# Nanobody substitutions against a bacterial CHC2 zinc finger domain-containing protein

Target, a bacterial CHC2 zinc finger domain-containing protein (possibly one domain of it): MARIPDSEIERLRVEVSLARLVEASGVKLVQRGAEMVGACPFHADDTPSLSVSVAKNLFRCFGCDAGGGPIDWMMKREGVSFRHAVELLR

Starting nanobody, numbered sequentially along the chain: QVQLVESGGGSVQAGGSLRLSCAASGNISLVLGMGWFRQGPGKEREGVASIISRNGKTYYTDSVKGRFTISQDNAKNTIYLQMNSLKPEDTAMYFCAGAPGMFITEIREEDFNYWGRGTQVTVSS

Backbone model:
Amino acid sequence: MARIPDSEIERLRVEVSLARLVEASGVKLVQRGAEMVGACPFHADDTPSLSVSVAKNLFRCFGCDAGGGPIDWMMKREGVSFRHAVELLR
Amino acid sequence: QVQLVESGGGSVQAGGSLRLSCAASGNISLVLGMGWFRQGPGKEREGVASIISRNGKTYYTDSVKGRFTISQDNAKNTIYLQMNSLKPEDTAMYFCAGAPGMFITEIREEDFNYWGRGTQVTVSS
Repeated sequence: MARIPDSEIERLRVEVSLARLVEASGVKLVQRGAEMVGACPFHADDTPSLSVSVAKNLFRCFGCDAGGGPIDWMMKREGVSFRHAVELLR
Repeated sequence: QVQLVESGGGSVQAGGSLRLSCAASGNISLVLGMGWFRQGPGKEREGVASIISRNGKTYYTDSVKGRFTISQDNAKNTIYLQMNSLKPEDTAMYFCAGAPGMFITEIREEDFNYWGRGTQVTVSS
């Protein structure tokens, strides 16, 4: 079971734009103060409950407990393991 | 580098209790969740319980629900596994594991990047 290097994890968390990844997956984001908001794709969402911080490169959903960085987004959105998500983001 | 050190293993009779501890050290900001795995004699390693560090949400494999409780003390960077009503089938090497992601509901090995050396739990009938 090969360990993914810490530096690669840190690099992906900083260098992959979460906002771009979220929009590429079909979620429209609009600026609301310091954050961008949109409809969460991980649960039925009639109101915008997904919040993306560009400064922190993190998302969270106030309607369902989804959250994390770009690796976590990829894992949940594509239904893949952590290792597979890292491979997709390289 | 993240290091995980388990303690609290031992021998106990069926129906007894044990509490495992796992202390994390090093670059722990990389660890977003933690869990316990176990490997019994002649079996593949299986997930037991997991906890998301940020919100404290816990998940369990079906065979331990109601008997085992995972918990955390974030000030000490430590998780625990309280094991009650132990059965001979719970005999295994128990491993602490750390996840760099938050989606650890299914407690699968491929979602964990960091591993302890394990502590033995033996439950005699």

All structures and binding changes described here are computational predictions, not experimental observations.

## F to I at position 103

Changing F to I at position 103, in the binder's CDR3, is expected to hurt. The original ring rests against D72, M75 and K76 on a target helix, and with isoleucine the nanobody cannot be placed reliably. In this version of the loop, a smaller, branched side chain may cover that surface less well. The starting design remains the template, the best design so far and the base for the next candidate.

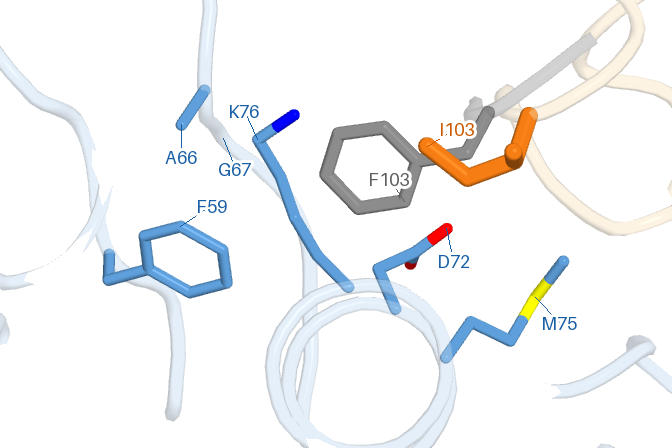
F to I at position 103 near target D72, M75 and K76, with the old side chain in gray, the new one in orange and target residues in blue. Throughout, dashed lines are the polar contacts of just the one model drawn; the text follows the consensus of the predictions, so the two can differ.

## G to F at position 101

Substituting G to F at position 101 in CDR3 is expected to make little difference. Glycine only grazes target R13, D72 and F82, whereas the new ring lies against D72, M75 and F82. Binder N113 also reaches target F82, but it stops packing against I4, and binder F103 loses target M75. These gains and losses may cancel, and the template keeps its glycine.

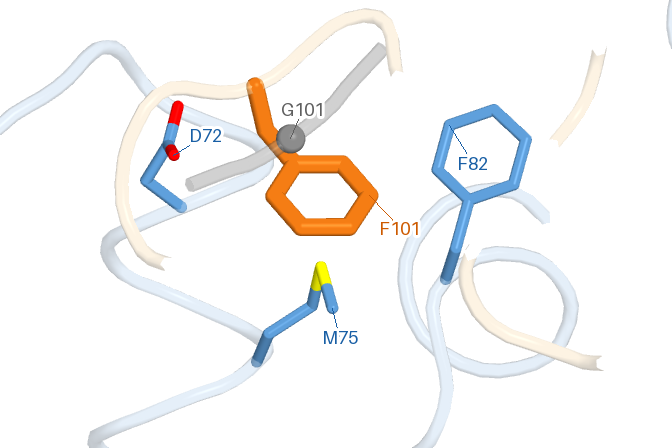
G to F at position 101, with target D72, M75 and F82.

## N to R at position 55 and N to S at position 113

This candidate combines N to R at position 55 in CDR2 with N to S at position 113 in CDR3, and it is predicted to destabilize the complex. Binder N55 has no lasting target contact, while N113 lies against the target's N-terminal R3 and I4 and hydrogen-bonds to the I4 backbone. The candidate has no dependable binding mode. Serine may be too short to make that bond, though the arginine could also be responsible. Neither substitution is kept.

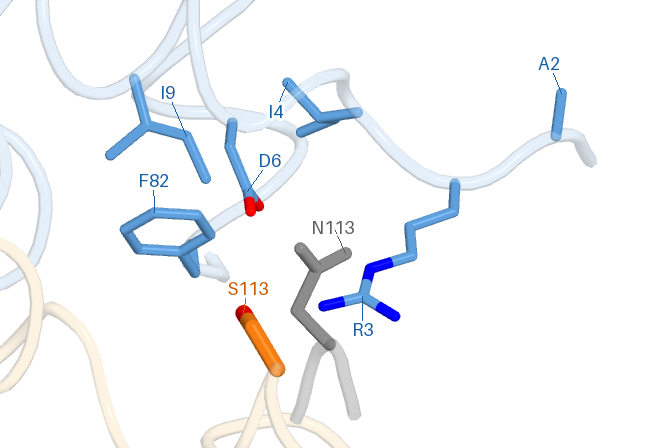
N to S at position 113, with target R3, I4 and nearby residues.

## F to M at position 103

The substitution F to M at position 103 is expected to hurt. Methionine is hydrophobic but flexible, and the packing against target D72, M75 and K76 gives way to an uncertain placement of the binder. Together with the isoleucine result, this suggests that greasiness alone cannot replace the ring in the loop as it stands. The template is unchanged.

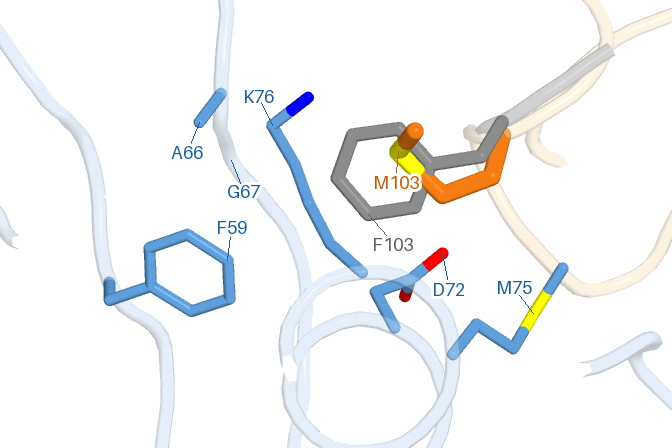
F to M at position 103, with target D72, M75 and K76.

## L to M at position 30

In CDR1, L to M at position 30 is predicted to stabilize the complex. Leucine touches D6 and E10 on the target's first helix, and methionine keeps both while adding I9. Its longer, unbranched chain probably reaches past the acidic residues to this hydrophobic spot. The gain comes even though binder N27 loses its hydrogen bond to target E10. This candidate becomes the template.

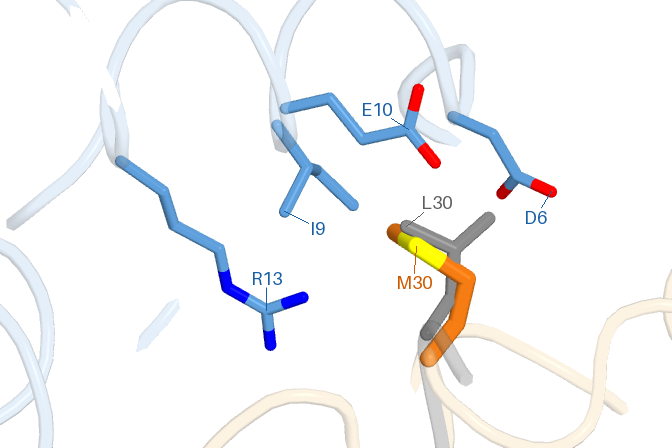
L to M at position 30, with target D6, I9, E10 and R13.

## A to Y at position 99

Introducing A to Y at position 99 in CDR3 is expected to help. Alanine makes no consistent contact, but tyrosine settles against target M75 and F82, whose sulfur-containing and aromatic side chains are good partners for a ring.

Other contacts shift too. Binder M102 gains target G68, binder E109 meets target M1, and binder F103 trades target D72 and M75 for A66. Binder R54 also no longer sits close to the like-charged target R60. The benefit may therefore come partly from these rearrangements. Y99 joins the template.

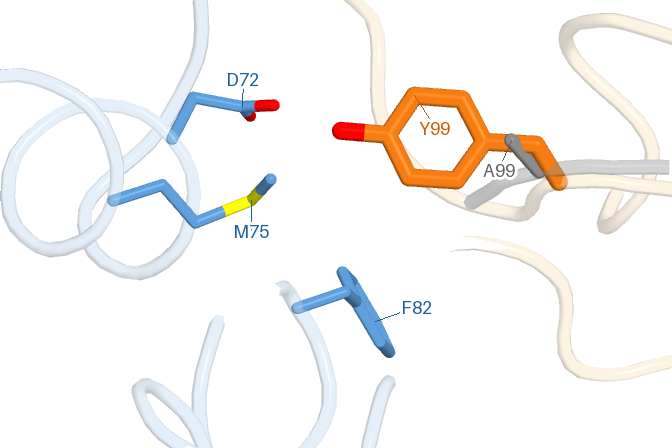
A to Y at position 99, with target D72, M75 and F82.

## D to Y at position 111

With D to Y at position 111 in CDR3, the complex is predicted to be strongly destabilized. The aspartate hydrogen-bonds to the backbone of target F82, at the start of a helix, where exposed amide groups typically welcome a small, negatively charged acceptor. A bulky, neutral tyrosine is poorly suited to that role, and no convincing complex emerges. The template retains D111.

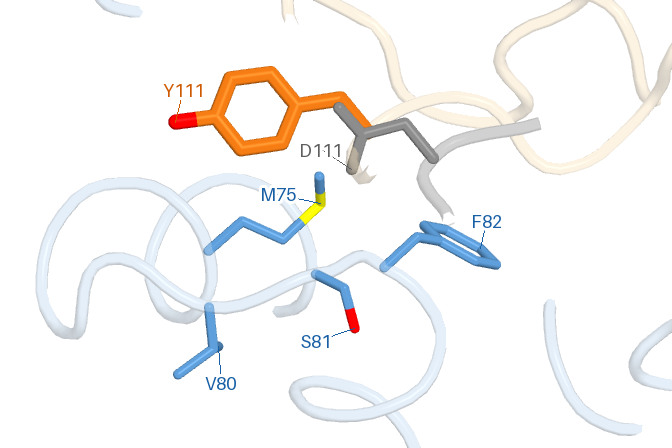
D to Y at position 111, with target V80, S81 and F82.

## R to T at position 108

Making the CDR3 substitution R to T at position 108 is expected to hurt. Arginine brushes target M75, G79, V80 and S81, while the shorter threonine holds no regular contact. Binder D111 gains packing against target F82, but binder V2 loses its backbone hydrogen bond to target R3, and binder F103 leaves target A66. The arginine may help position the loop, although its light contacts do not clearly explain the result. It stays in the template.

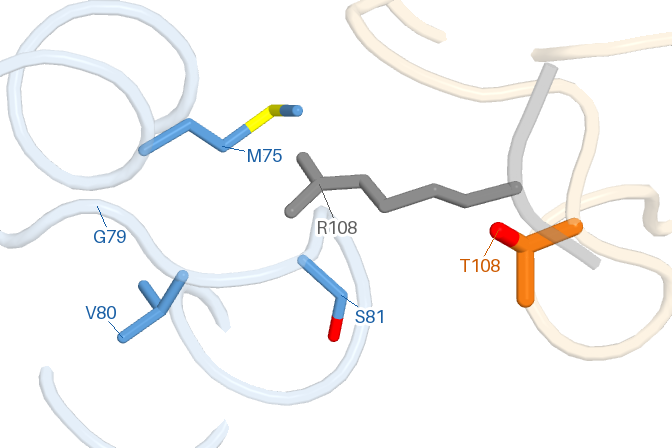
R to T at position 108, with target M75, G79, V80 and S81.

## D to Q at position 111

A large destabilization of the complex is predicted for D to Q at position 111. Glutamine can form hydrogen bonds, yet replacing the aspartate that binds the target F82 backbone leaves the binder without a credible placement. Both glutamine and tyrosine are longer than aspartate and uncharged, so the site probably needs its short reach, its charge or both. The substitution is dropped.

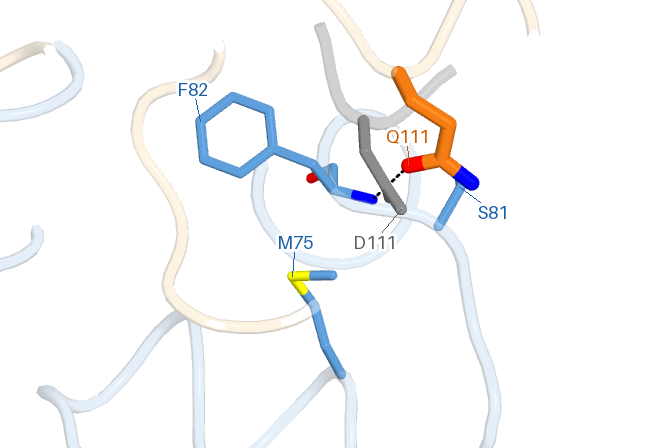
D to Q at position 111, with target M75, S81 and F82.

## Y to V at position 99

Going from Y to V at position 99 is predicted to destabilize the complex. Valine loses the tyrosine's contacts with target M75 and F82. Binder E110 and N113 pick up target S81 and F82, respectively, but this evidently does not compensate. Like the original alanine, valine seems too short to reach the hydrophobic patch, so Y99 remains.

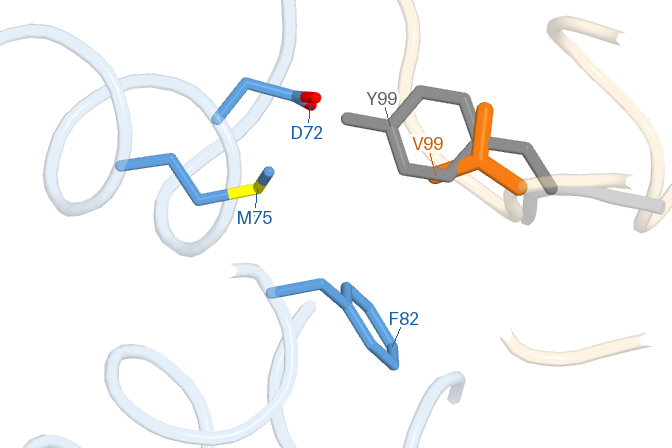
Y to V at position 99, with target D72, M75 and F82.

## M to L at position 30

Reverting M to L at position 30 is expected to hurt badly. Methionine spans target D6, I9 and E10, and with leucine the binding mode becomes uncertain. Leucine did support a defined interface in the starting design, so it is not inherently incompatible with the site. The extra reach to I9 may matter more now that Y99 is present and CDR3 has shifted. The template keeps M30.

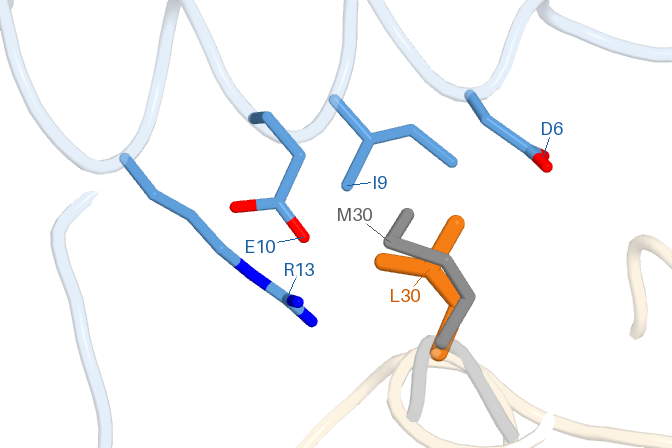
M to L at position 30, with target D6, I9, E10 and R13.

## M to D at position 30

The substitution M to D at position 30 is predicted to destabilize the complex severely. No reliable arrangement replaces the one in which methionine lies along target D6, I9 and E10. Aspartate offers little hydrophobic surface for I9 and would bring a negative charge between two acidic residues, both plausible causes. It is not carried forward.

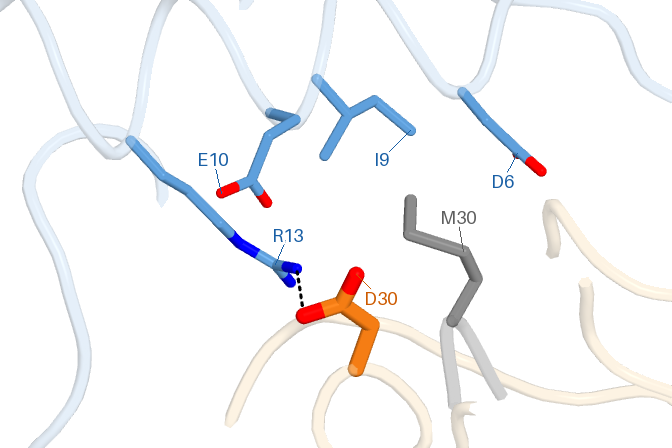
M to D at position 30, with target D6, I9, E10 and R13.

## E to Q at position 110

In CDR3, E to Q at position 110 is predicted to leave stability about the same. Glutamate only skims target M1, S81, F82 and R83. With glutamine, the binder's main chain hydrogen-bonds to that of target R83, but binder R54 again approaches target R60. Repulsion between the arginines may offset the new bond. The template stays as it is.

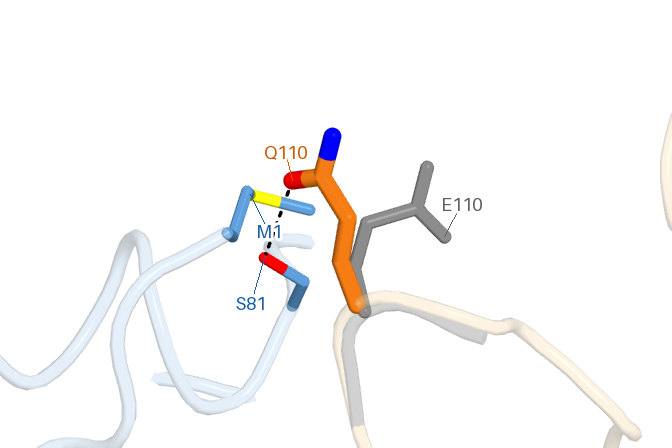
E to Q at position 110, with target M1 and S81.

## E to D at position 110

Shortening the side chain, E to D at position 110, is expected to help. The glutamate's glancing contacts give way to a hydrogen bond between the binder backbone and the target R83 backbone, while binder K57 loses its salt bridge to target D65. Glutamine makes the same backbone bond without benefit, so the bond alone is not the explanation. A shorter side chain that keeps its negative charge near R83 may suit the site better. D110 enters the template.

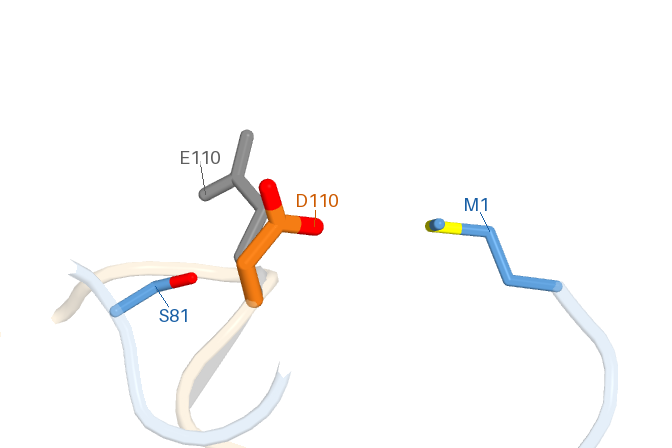
E to D at position 110, with target M1 and S81.

## F to I at position 103 and I to F at position 104

Together, F to I at position 103 and I to F at position 104 are predicted to stabilize the complex. In the template, binder F103 now lies against target G67 and G68. Isoleucine instead contacts D72, M75 and K76 and makes a backbone hydrogen bond to D72, and binder M102 gains target R13. Neither residue at position 104 engages the target consistently.

The same isoleucine is unfavorable in the starting design, so its effect appears to depend on its surroundings, whether the new neighbor or the earlier substitutions. The gain cannot be assigned to either change alone, and both pass into the template.

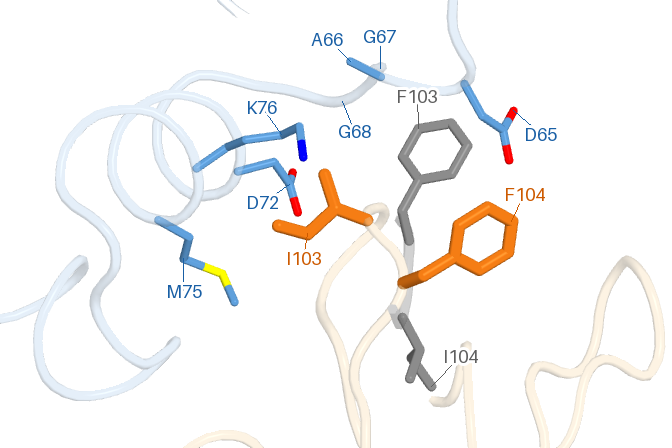
F to I at position 103 and I to F at position 104, with target G67, G68, D72, M75 and K76.

## F to S at position 104

Next, F to S at position 104 is expected to help. Neither side chain has a persistent target contact. Elsewhere, binder D111 gains packing against target S81, and binder R108 loses a hydrogen bond to the target V80 backbone. The contacts do not explain the improvement, though a small polar residue may suit the loop better than a ring with no partner on the target. This candidate becomes the template.

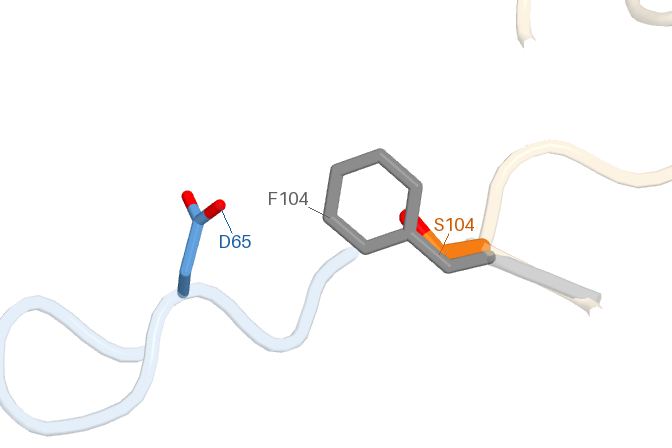
F to S at position 104, with target D65.

## P to E at position 100 and Y to D at position 114

Pairing P to E at position 100 with Y to D at position 114, both in CDR3, is expected to hurt greatly. Binder P100 nestles against target I9 and F82, and its backbone hydrogen-bonds to R13. Binder Y114 lies against target R3 and D6 and hydrogen-bonds to D6. With both replaced, the binder has no trustworthy placement. Glutamate would put a charge on a hydrophobic patch and aspartate would face the acidic D6, but their effects cannot be separated. Neither is adopted.

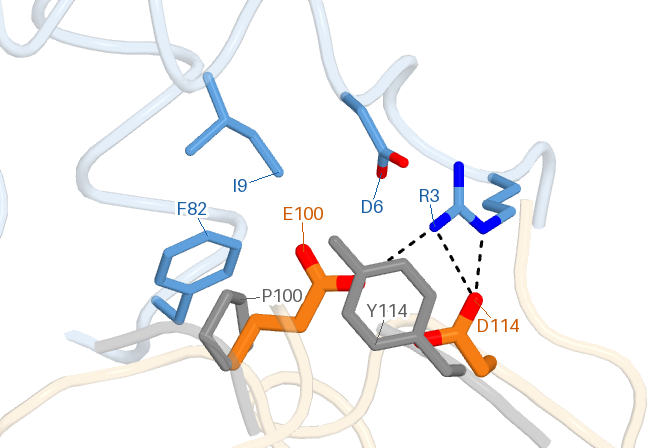
P to E at position 100 and Y to D at position 114, with target R3, D6, I9 and F82.

## The final design

The best design overall differs from the start by carrying M30, Y99, I103, S104 and D110. Its interface is modelled with confidence, and it is predicted to form a far more stable complex.

Final sequence: QVQLVESGGGSVQAGGSLRLSCAASGNISMVLGMGWFRQGPGKEREGVASIISRNGKTYYTDSVKGRFTISQDNAKNTIYLQMNSLKPEDTAMYFCAGYPGMISTEIREDDFNYWGRGTQVTVSS

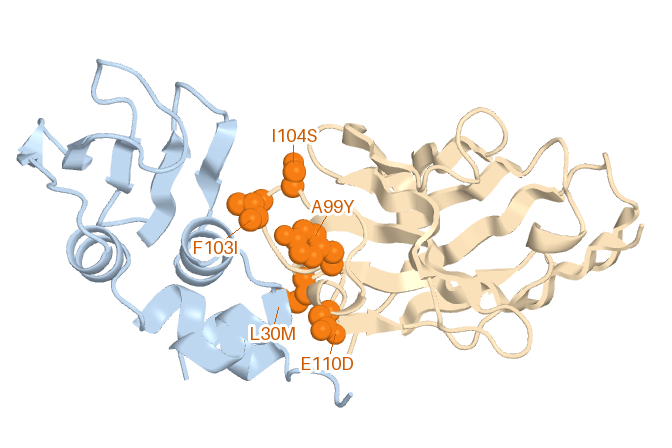
The whole final complex, with the target in pale blue, the binder in pale orange and the side chains that differ from the start as orange spheres.

## What the target wants from a binder

The predictions favor hydrophobic coverage of target I9, M75 and F82. This comes from a long, flexible methionine at binder position 30, an aromatic ring at 99 and the retained proline at 100. Binder M102 and I103 add packing and backbone hydrogen bonds around target D72, although the preferred side chain at 103 depends on the rest of the design.

Polar contacts complete the modelled interface, many of them with the target's backbone. Short acidic residues are favored at binder positions 110 and 111, beside target R83 and F82. Binder N113 and Y114 hold target R3, I4 and D6, though each is only tested in a paired substitution. Serine is favored at position 104, and arginine over threonine at 108.

The predictions argue against leucine or aspartate at position 30, small side chains at 99, longer neutral ones at 111, and acids at 100 and 114 together. Added contacts are not always a gain, as the ring at position 101 shows, so each substitution is best judged in the design that will carry it.